Mutations in a minibinder designed against Metallosphaera Rpo8

The target was DNA-directed RNA polymerase subunit Rpo8 from Metallosphaera: MLSSYSFSEMCKIDSIKKGELRDLLIVAVRCQDTEFNLDMISSLNMFKDGENVNVILSKERPDFTEKDFCAHGYVVTQKKKGDGTFVTIISFFGPLLRISSKDDFLKRAGLNVMDHVYFCVRKSE

The starting design was a 67-residue minibinder: QNFFLPEITEKELEKIKEKLKKADPKRQRELIREFIKEQFKKAGIKNPKAFRVYVKLFARFVLAEVN

Predicted complex (target, then binder):
Amino acid sequence: MLSSYSFSEMCKIDSIKKGELRDLLIVAVRCQDTEFNLDMISSLNMFKDGENVNVILSKERPDFTEKDFCAHGYVVTQKKKGDGTFVTIISFFGPLLRISSKDDFLKRAGLNVMDHVYFCVRKSE
Amino acid sequence: QNFFLPEITEKELEKIKEKLKKADPKRQRELIREFIKEQFKKAGIKNPKAFRVYVKLFARFVLAEVN
């Protein structure tokens, strides 16, 4: 009835850098209290540095357009590092999404390990 | 409108894992490539470079879970 999204924020593309493999990029997205680091196959990339985007996580398949990058995956794990930072890993059955936060992201988003989720990055107007 | 990556179901994933458990490494590579080819076809994704990269990523992911 209200928003069904586990996470939805206006964010900014902070950087796009080469990843571990040729043709693999890491897209860093800076949100208010959260940073997303997304594995992006270079031939699928539609984003550039500094771009404003809406980042969405949803348990239900969202409506989306050709202006949205969306993928389906699942929550692999969440780890609390020695400095107190939480790192949450979502896998799209190969490509990974790393979520960094100072708080328990899974609790904030209402997600559990092994939950299936949809992840979208939408271009802002 | 299609996703930029395949939507692989839990059932589909378990089926390929069961096949991989019974296959030698050469057969495993063949099975993975055919599985992802079918997933890209079902998703309507026509991007040969993305296919090749995704096969490598999926293989690393799924073989770590099977072996």

The site had two main parts. The binder's N-terminal loop lay against the target strand carrying Phe69, Cys70 and Ala71. Its third helix covered a largely hydrophobic surface formed by target residues Leu21, Leu24, Ile41, Leu44 and the loop from Phe92 to Pro95. All structures and effects on binding were computed by a predictive model rather than measured. Each variant was compared with the reference, the best design up to that point.

Relative to the starting design, F58V in the third helix made the predicted interaction far weaker. Binder Phe58 had rested against target Phe93, and with valine the binder could not be placed reliably. A short, branched side chain probably could not replace the contact between the rings. Phe58 was retained.

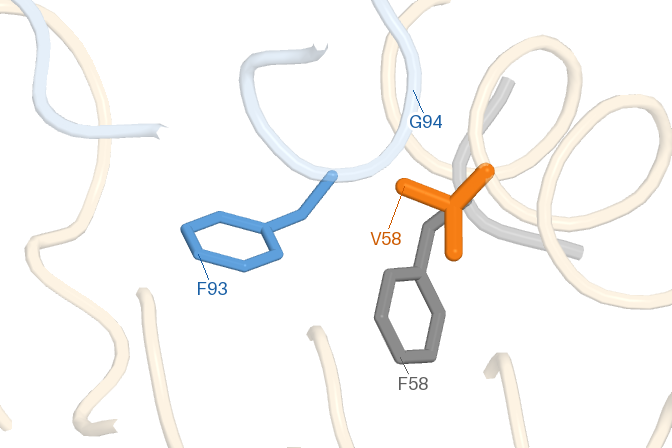
F58V is shown with the old side chain in gray, the new one in orange, and target Phe93 and Gly94 in blue. In every panel, a dashed line is a polar contact in that particular model; the text counts only contacts that most of the models share.

With F3N in the N-terminal loop, binding was expected to increase greatly. Binder Phe3 had occupied a pocket formed by target Arg61, Phe64, Cys70, Ala71 and Tyr118. Asn3 instead touched target Met46, Phe64 and Phe69 and hydrogen-bonded to the backbone of Glu66, while the backbones of binder residues 3 and 5 paired with target Cys70. The loop appeared to have shifted register, handing the pocket to binder Phe4 and lining up along the target strand. This variant became the reference.

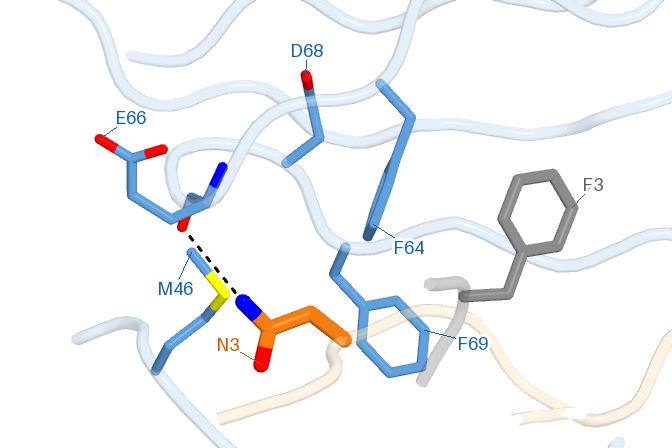
F3N is shown near target Met46, Phe64, Glu66 and Phe69, with the old binder laid onto the new pose.

Against the reference, N47H, in the loop before the third helix, lost on predicted affinity. Binder Asn47 had hydrogen-bonded to both the side chain and backbone of target Ser43. Histidine kept only the contact with target Leu44, and binder Ala50 also lost its bond to Ser43. The ring probably presented its polar atoms in an unsuitable geometry, and Asn47 stayed.

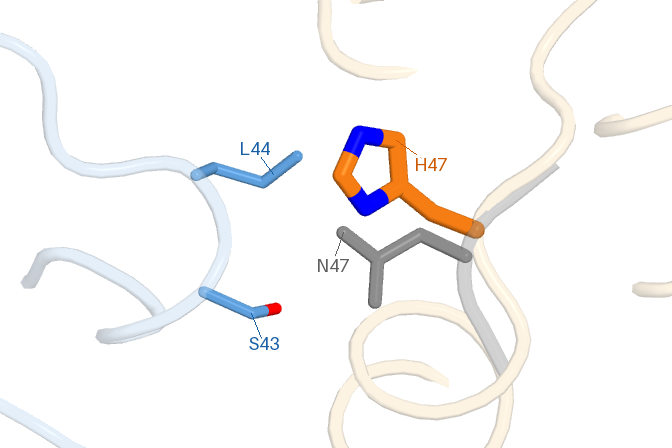
N47H is shown beside target Ser43 and Leu44.

Swapped into the reference together, N3F, Y54F and L57H severely impaired modelled binding. Binder Phe3 returned to the pocket and gave up the backbone bonds of Asn3. In the helix, Phe54 lacked the hydroxyl that had bonded to the backbone of target Phe92, and His57 lost leucine's contacts with target Leu24 and Pro95. Any of these could have contributed, and none was kept.

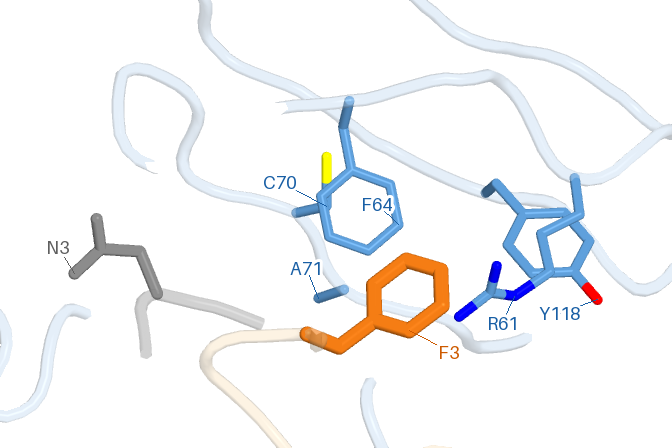
N3F is shown among target Arg61, Phe64, Cys70, Ala71 and Tyr118, with the old binder laid onto the new pose.

Relative to the reference, N3W made the predicted interaction far weaker. Binder Trp3 took the pocket, displaced Phe4 from target Ala71 and Tyr118, and lost the bonds to target Glu66 and Cys70. This suggested that an aromatic residue at position 3 competed with its neighbor and pulled the loop out of register. Asn3 remained.

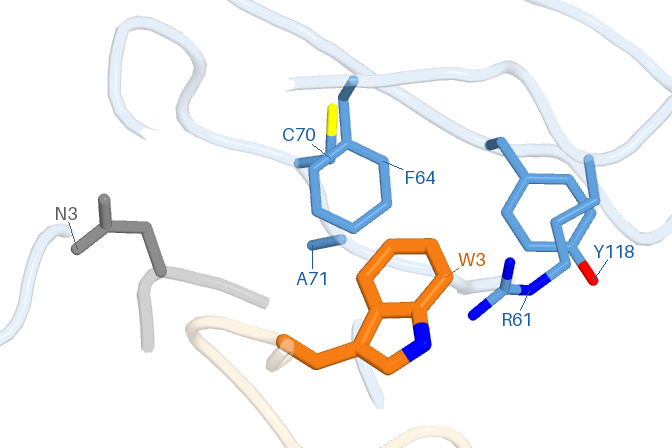
N3W is shown among target Arg61, Phe64, Cys70, Ala71 and Tyr118, with the old binder laid onto the new pose.

With L5K, R60F and E65W combined, binding was expected to decrease sharply, and no reliable complex emerged. Binder Leu5 had lain against target Phe69 and Ala71. In the third helix, Arg60 had formed a salt bridge with target Glu20, and Glu65 had grazed target Tyr74. Burying a lysine and removing a salt bridge were both plausible costs, but they could not be separated. The reference stood.

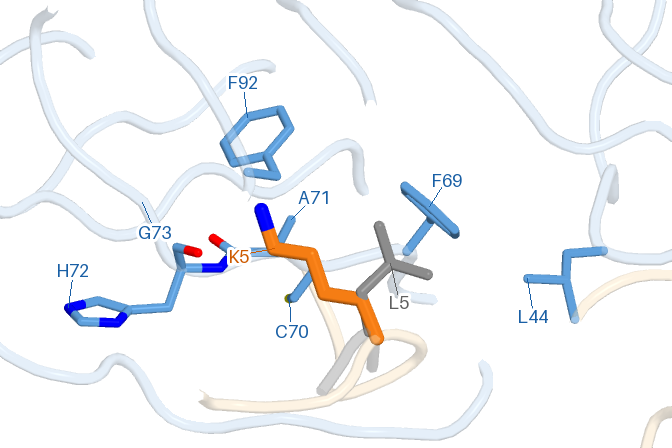
L5K is shown near target Leu44, Phe69, Ala71 and Phe92, with the variant laid onto the earlier design's pose.

Against the reference, K49T, early in the third helix, won on predicted affinity and was carried forward. Threonine touched target Asp23 and Ser43 just as lysine had, so its own contacts did not explain the gain. Nearby, binder Ala50 reached target Ile41, and binder Arg52 formed a salt bridge with target Asp23, although it also approached the like charge of target Arg22. The helix may have settled more favorably.

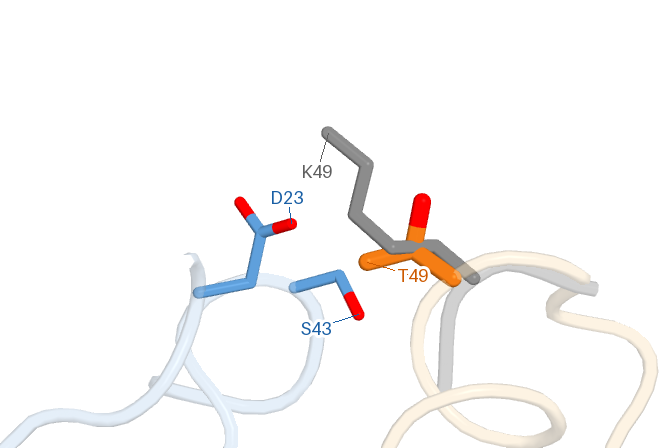
K49T is shown beside target Asp23 and Ser43.

Introduced into this new reference, L5A greatly impaired computed binding and was discarded. Binder Leu5 had contacted target Phe69 and Ala71 and paired with the backbone of Cys70, whereas alanine only brushed Ala71. Binder Asn47 also lost contacts at target Ser43 and Leu44. Leucine's bulk seemed necessary to seat the loop.

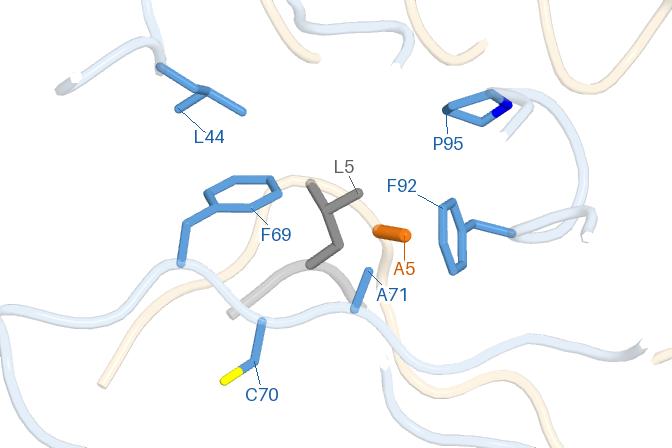
L5A is shown near target Leu44, Phe69, Cys70 and Ala71.

Relative to the reference, F4D made the predicted interaction weaker. Binder Phe4 had filled the pocket lined by target Phe64 and Tyr118. Asp4 instead touched target Phe69 and bonded to the backbone of Cys70, while binder Asn3 lost its bonds to target Glu66 and Cys70. The new polar contacts apparently did not repay the loss of the ring, so Phe4 stayed.

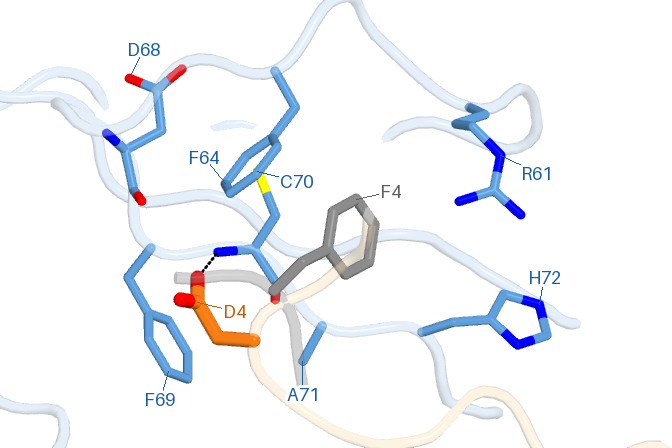
F4D is shown near target Arg61, Phe64, Phe69 and Cys70.

With N3V, N47D and A64P together, binding was expected to increase, and all three entered the reference. Valine favors extended strands, and binder Val3 paired its backbone with target Asp68 and Cys70 while resting on Phe69. Binder Gln1 and Asn2 gained hydrogen bonds to the backbones of target Glu66 and Thr65, respectively. Binder Asp47 kept only the bond to the side chain of target Ser43, and binder position 64 made no lasting contact before or after. Longer backbone pairing was a plausible cause, but no mutation was tested alone.

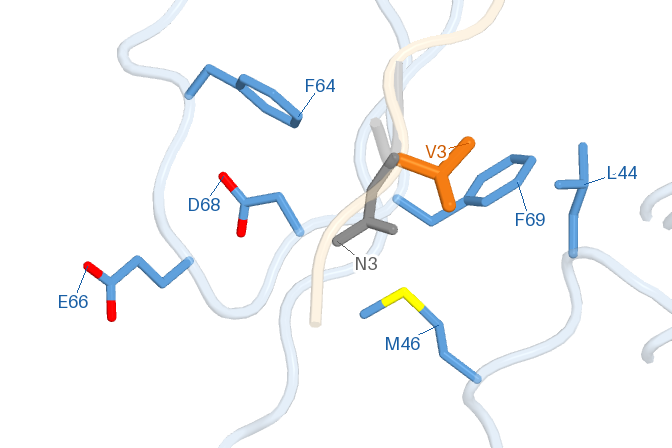
N3V is shown near target Met46, Glu66, Asp68 and Phe69.

Against that reference, the variant carrying F4H, T49V and Y54F lost on predicted affinity. Binder His4 left the pocket for target Met46 and Phe69, Val3 moved toward the vacancy, and Gln1 lost its hold. Binder Val49 kept threonine's contacts, while Phe54 gained target Phe93 but lost the bond to Phe92. Either the shifted loop or the missing hydroxyl might have been costly, and the set was dropped.

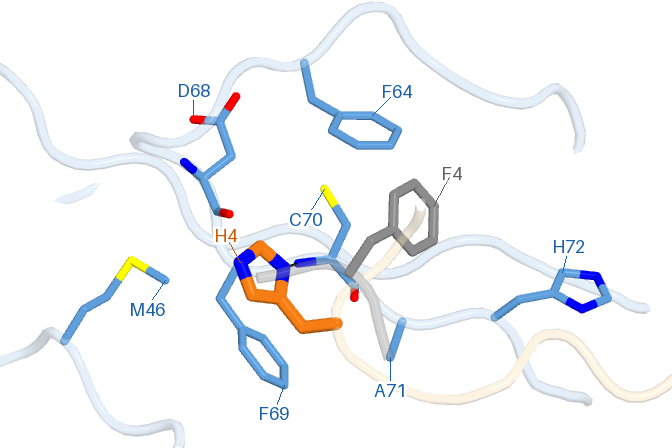
F4H is shown near target Met46, Asp68, Phe69 and Cys70.

Swapped into the reference, A50I strongly impaired modelled binding. Both side chains at this helix position touched target Ile41 and Leu44, but with isoleucine, binder Gln1 lost target Met46 and Glu66, and binder Asn2 lost target Phe64. Extra bulk in a tight space may have disturbed the seating of the whole binder. Ala50 was kept.

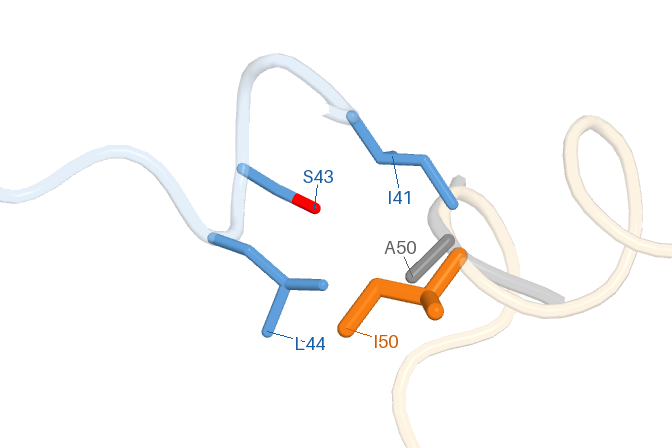
A50I is shown beside target Ile41, Ser43 and Leu44.

Relative to the reference, L5F made the predicted interaction far weaker. The ring kept leucine's contacts with target Phe69 and Ala71 and added Ile41, Phe92 and Pro95. However, the backbone bond to target Cys70 disappeared, as did the contacts of binder Gln1. The larger side chain probably pried the loop from the strand, and Leu5 remained.

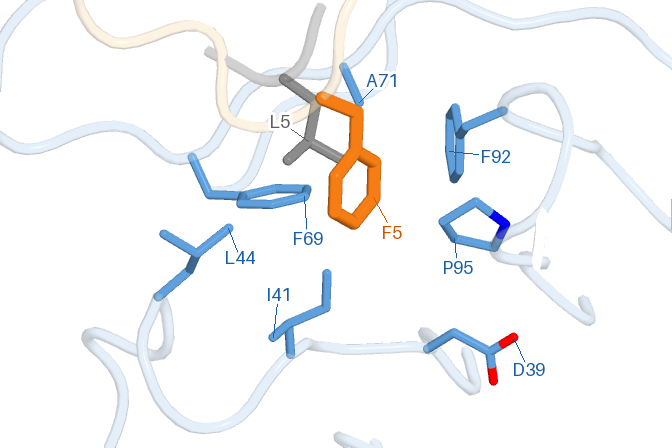
L5F is shown among target Ile41, Phe69, Ala71, Phe92 and Pro95.

With E65V, near the end of the third helix, binding was expected to stay about level. Binder Glu65 had only grazed target Tyr74, and valine made no persistent contact, consistent with a peripheral position. The reference was unchanged.

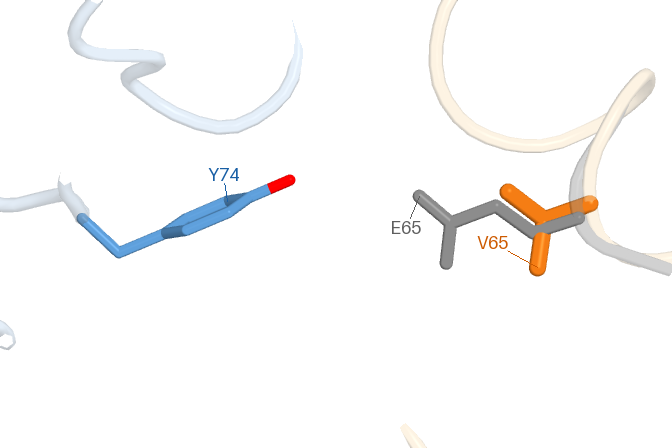
E65V is shown near target Tyr74.

Against the reference, L57F lost on predicted affinity and was not adopted. Binder Leu57 had fitted among target Leu21, Leu24, Gly94 and Pro95. Phenylalanine kept these neighbors and also reached target Asp39. No lost contact explained the result, although a rigid ring beside a carboxylate may have fitted less comfortably.

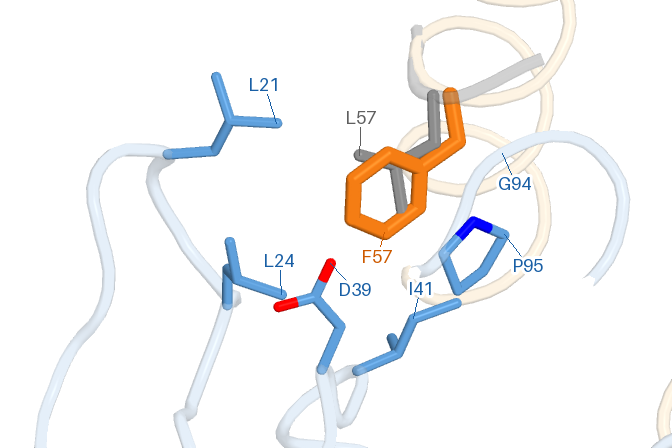
L57F is shown among target Leu21, Leu24, Asp39, Gly94 and Pro95.

Placed at the same position, L57N impaired computed binding. Asparagine bonded to the backbone of target Gly94 but gave up Leu21, Leu24 and Pro95, and binder Ala50 lost target Leu44. The hydrogen bond seemed a poor exchange for hydrophobic packing, so Leu57 stayed.

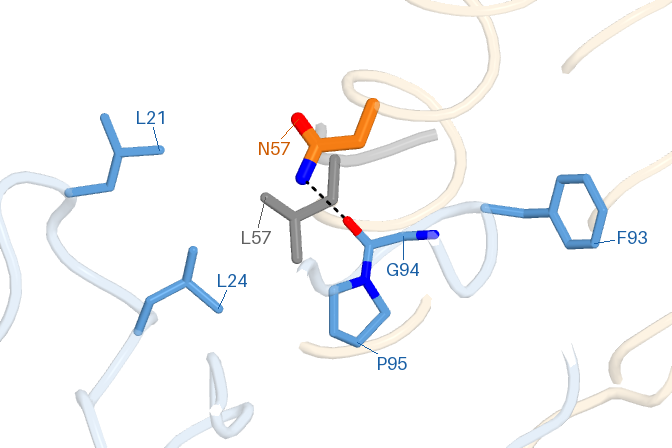
L57N is shown near target Leu21, Leu24, Gly94 and Pro95.

Relative to the reference, E10V in the first helix made the predicted interaction neither clearly stronger nor weaker. Binder Glu10 had touched and hydrogen-bonded to target His116, which valine scarcely reached. That bond apparently contributed little, and the mutation was not kept.

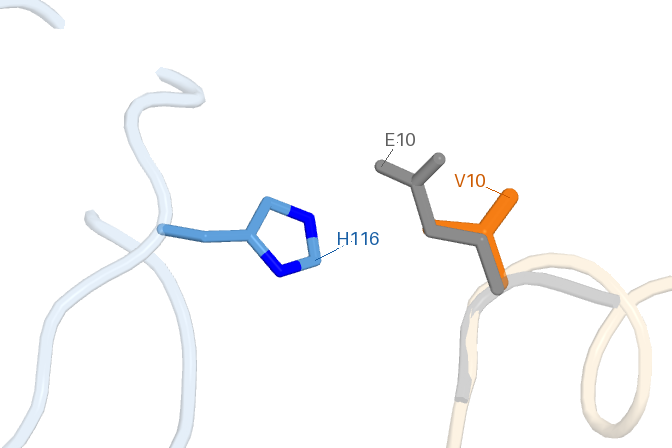
E10V is shown beside target His116.

The best design overall carried F3V, N47D, K49T and A64P relative to the start. It was predicted to bind far better, with a confidently modelled interface, and had this sequence: QNVFLPEITEKELEKIKEKLKKADPKRQRELIREFIKEQFKKAGIKDPTAFRVYVKLFARFVLPEVN

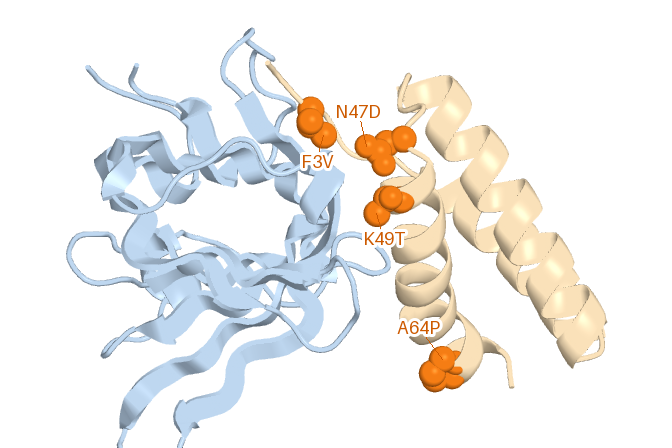
The final complex is shown with the target in pale blue, the binder in pale orange, and side chains that differ from the start as orange spheres.

The predictions favored a binder whose N-terminus paired with the target backbone from Thr65 to Cys70. This went with asparagine or valine at binder position 3, phenylalanine at 4 to fill the pocket by target Phe64 and Tyr118, and leucine at 5. Along the third helix they favored threonine over lysine at 49, a small alanine at 50, leucine at 57, and phenylalanine at 58 against target Phe93. The best design also kept hydrogen bonds from binder position 47 to target Ser43 and from binder Tyr54 to target Phe92, although Tyr54 was never varied alone. Binder positions 10 and 65 tolerated valine.

The predictions disfavored an aromatic residue at binder position 3, aspartate at 4, histidine at 47, added bulk at 50 and valine at 58. At positions 5 and 57, both smaller replacements and phenylalanine fared worse than leucine, even though the ring touched more of the target.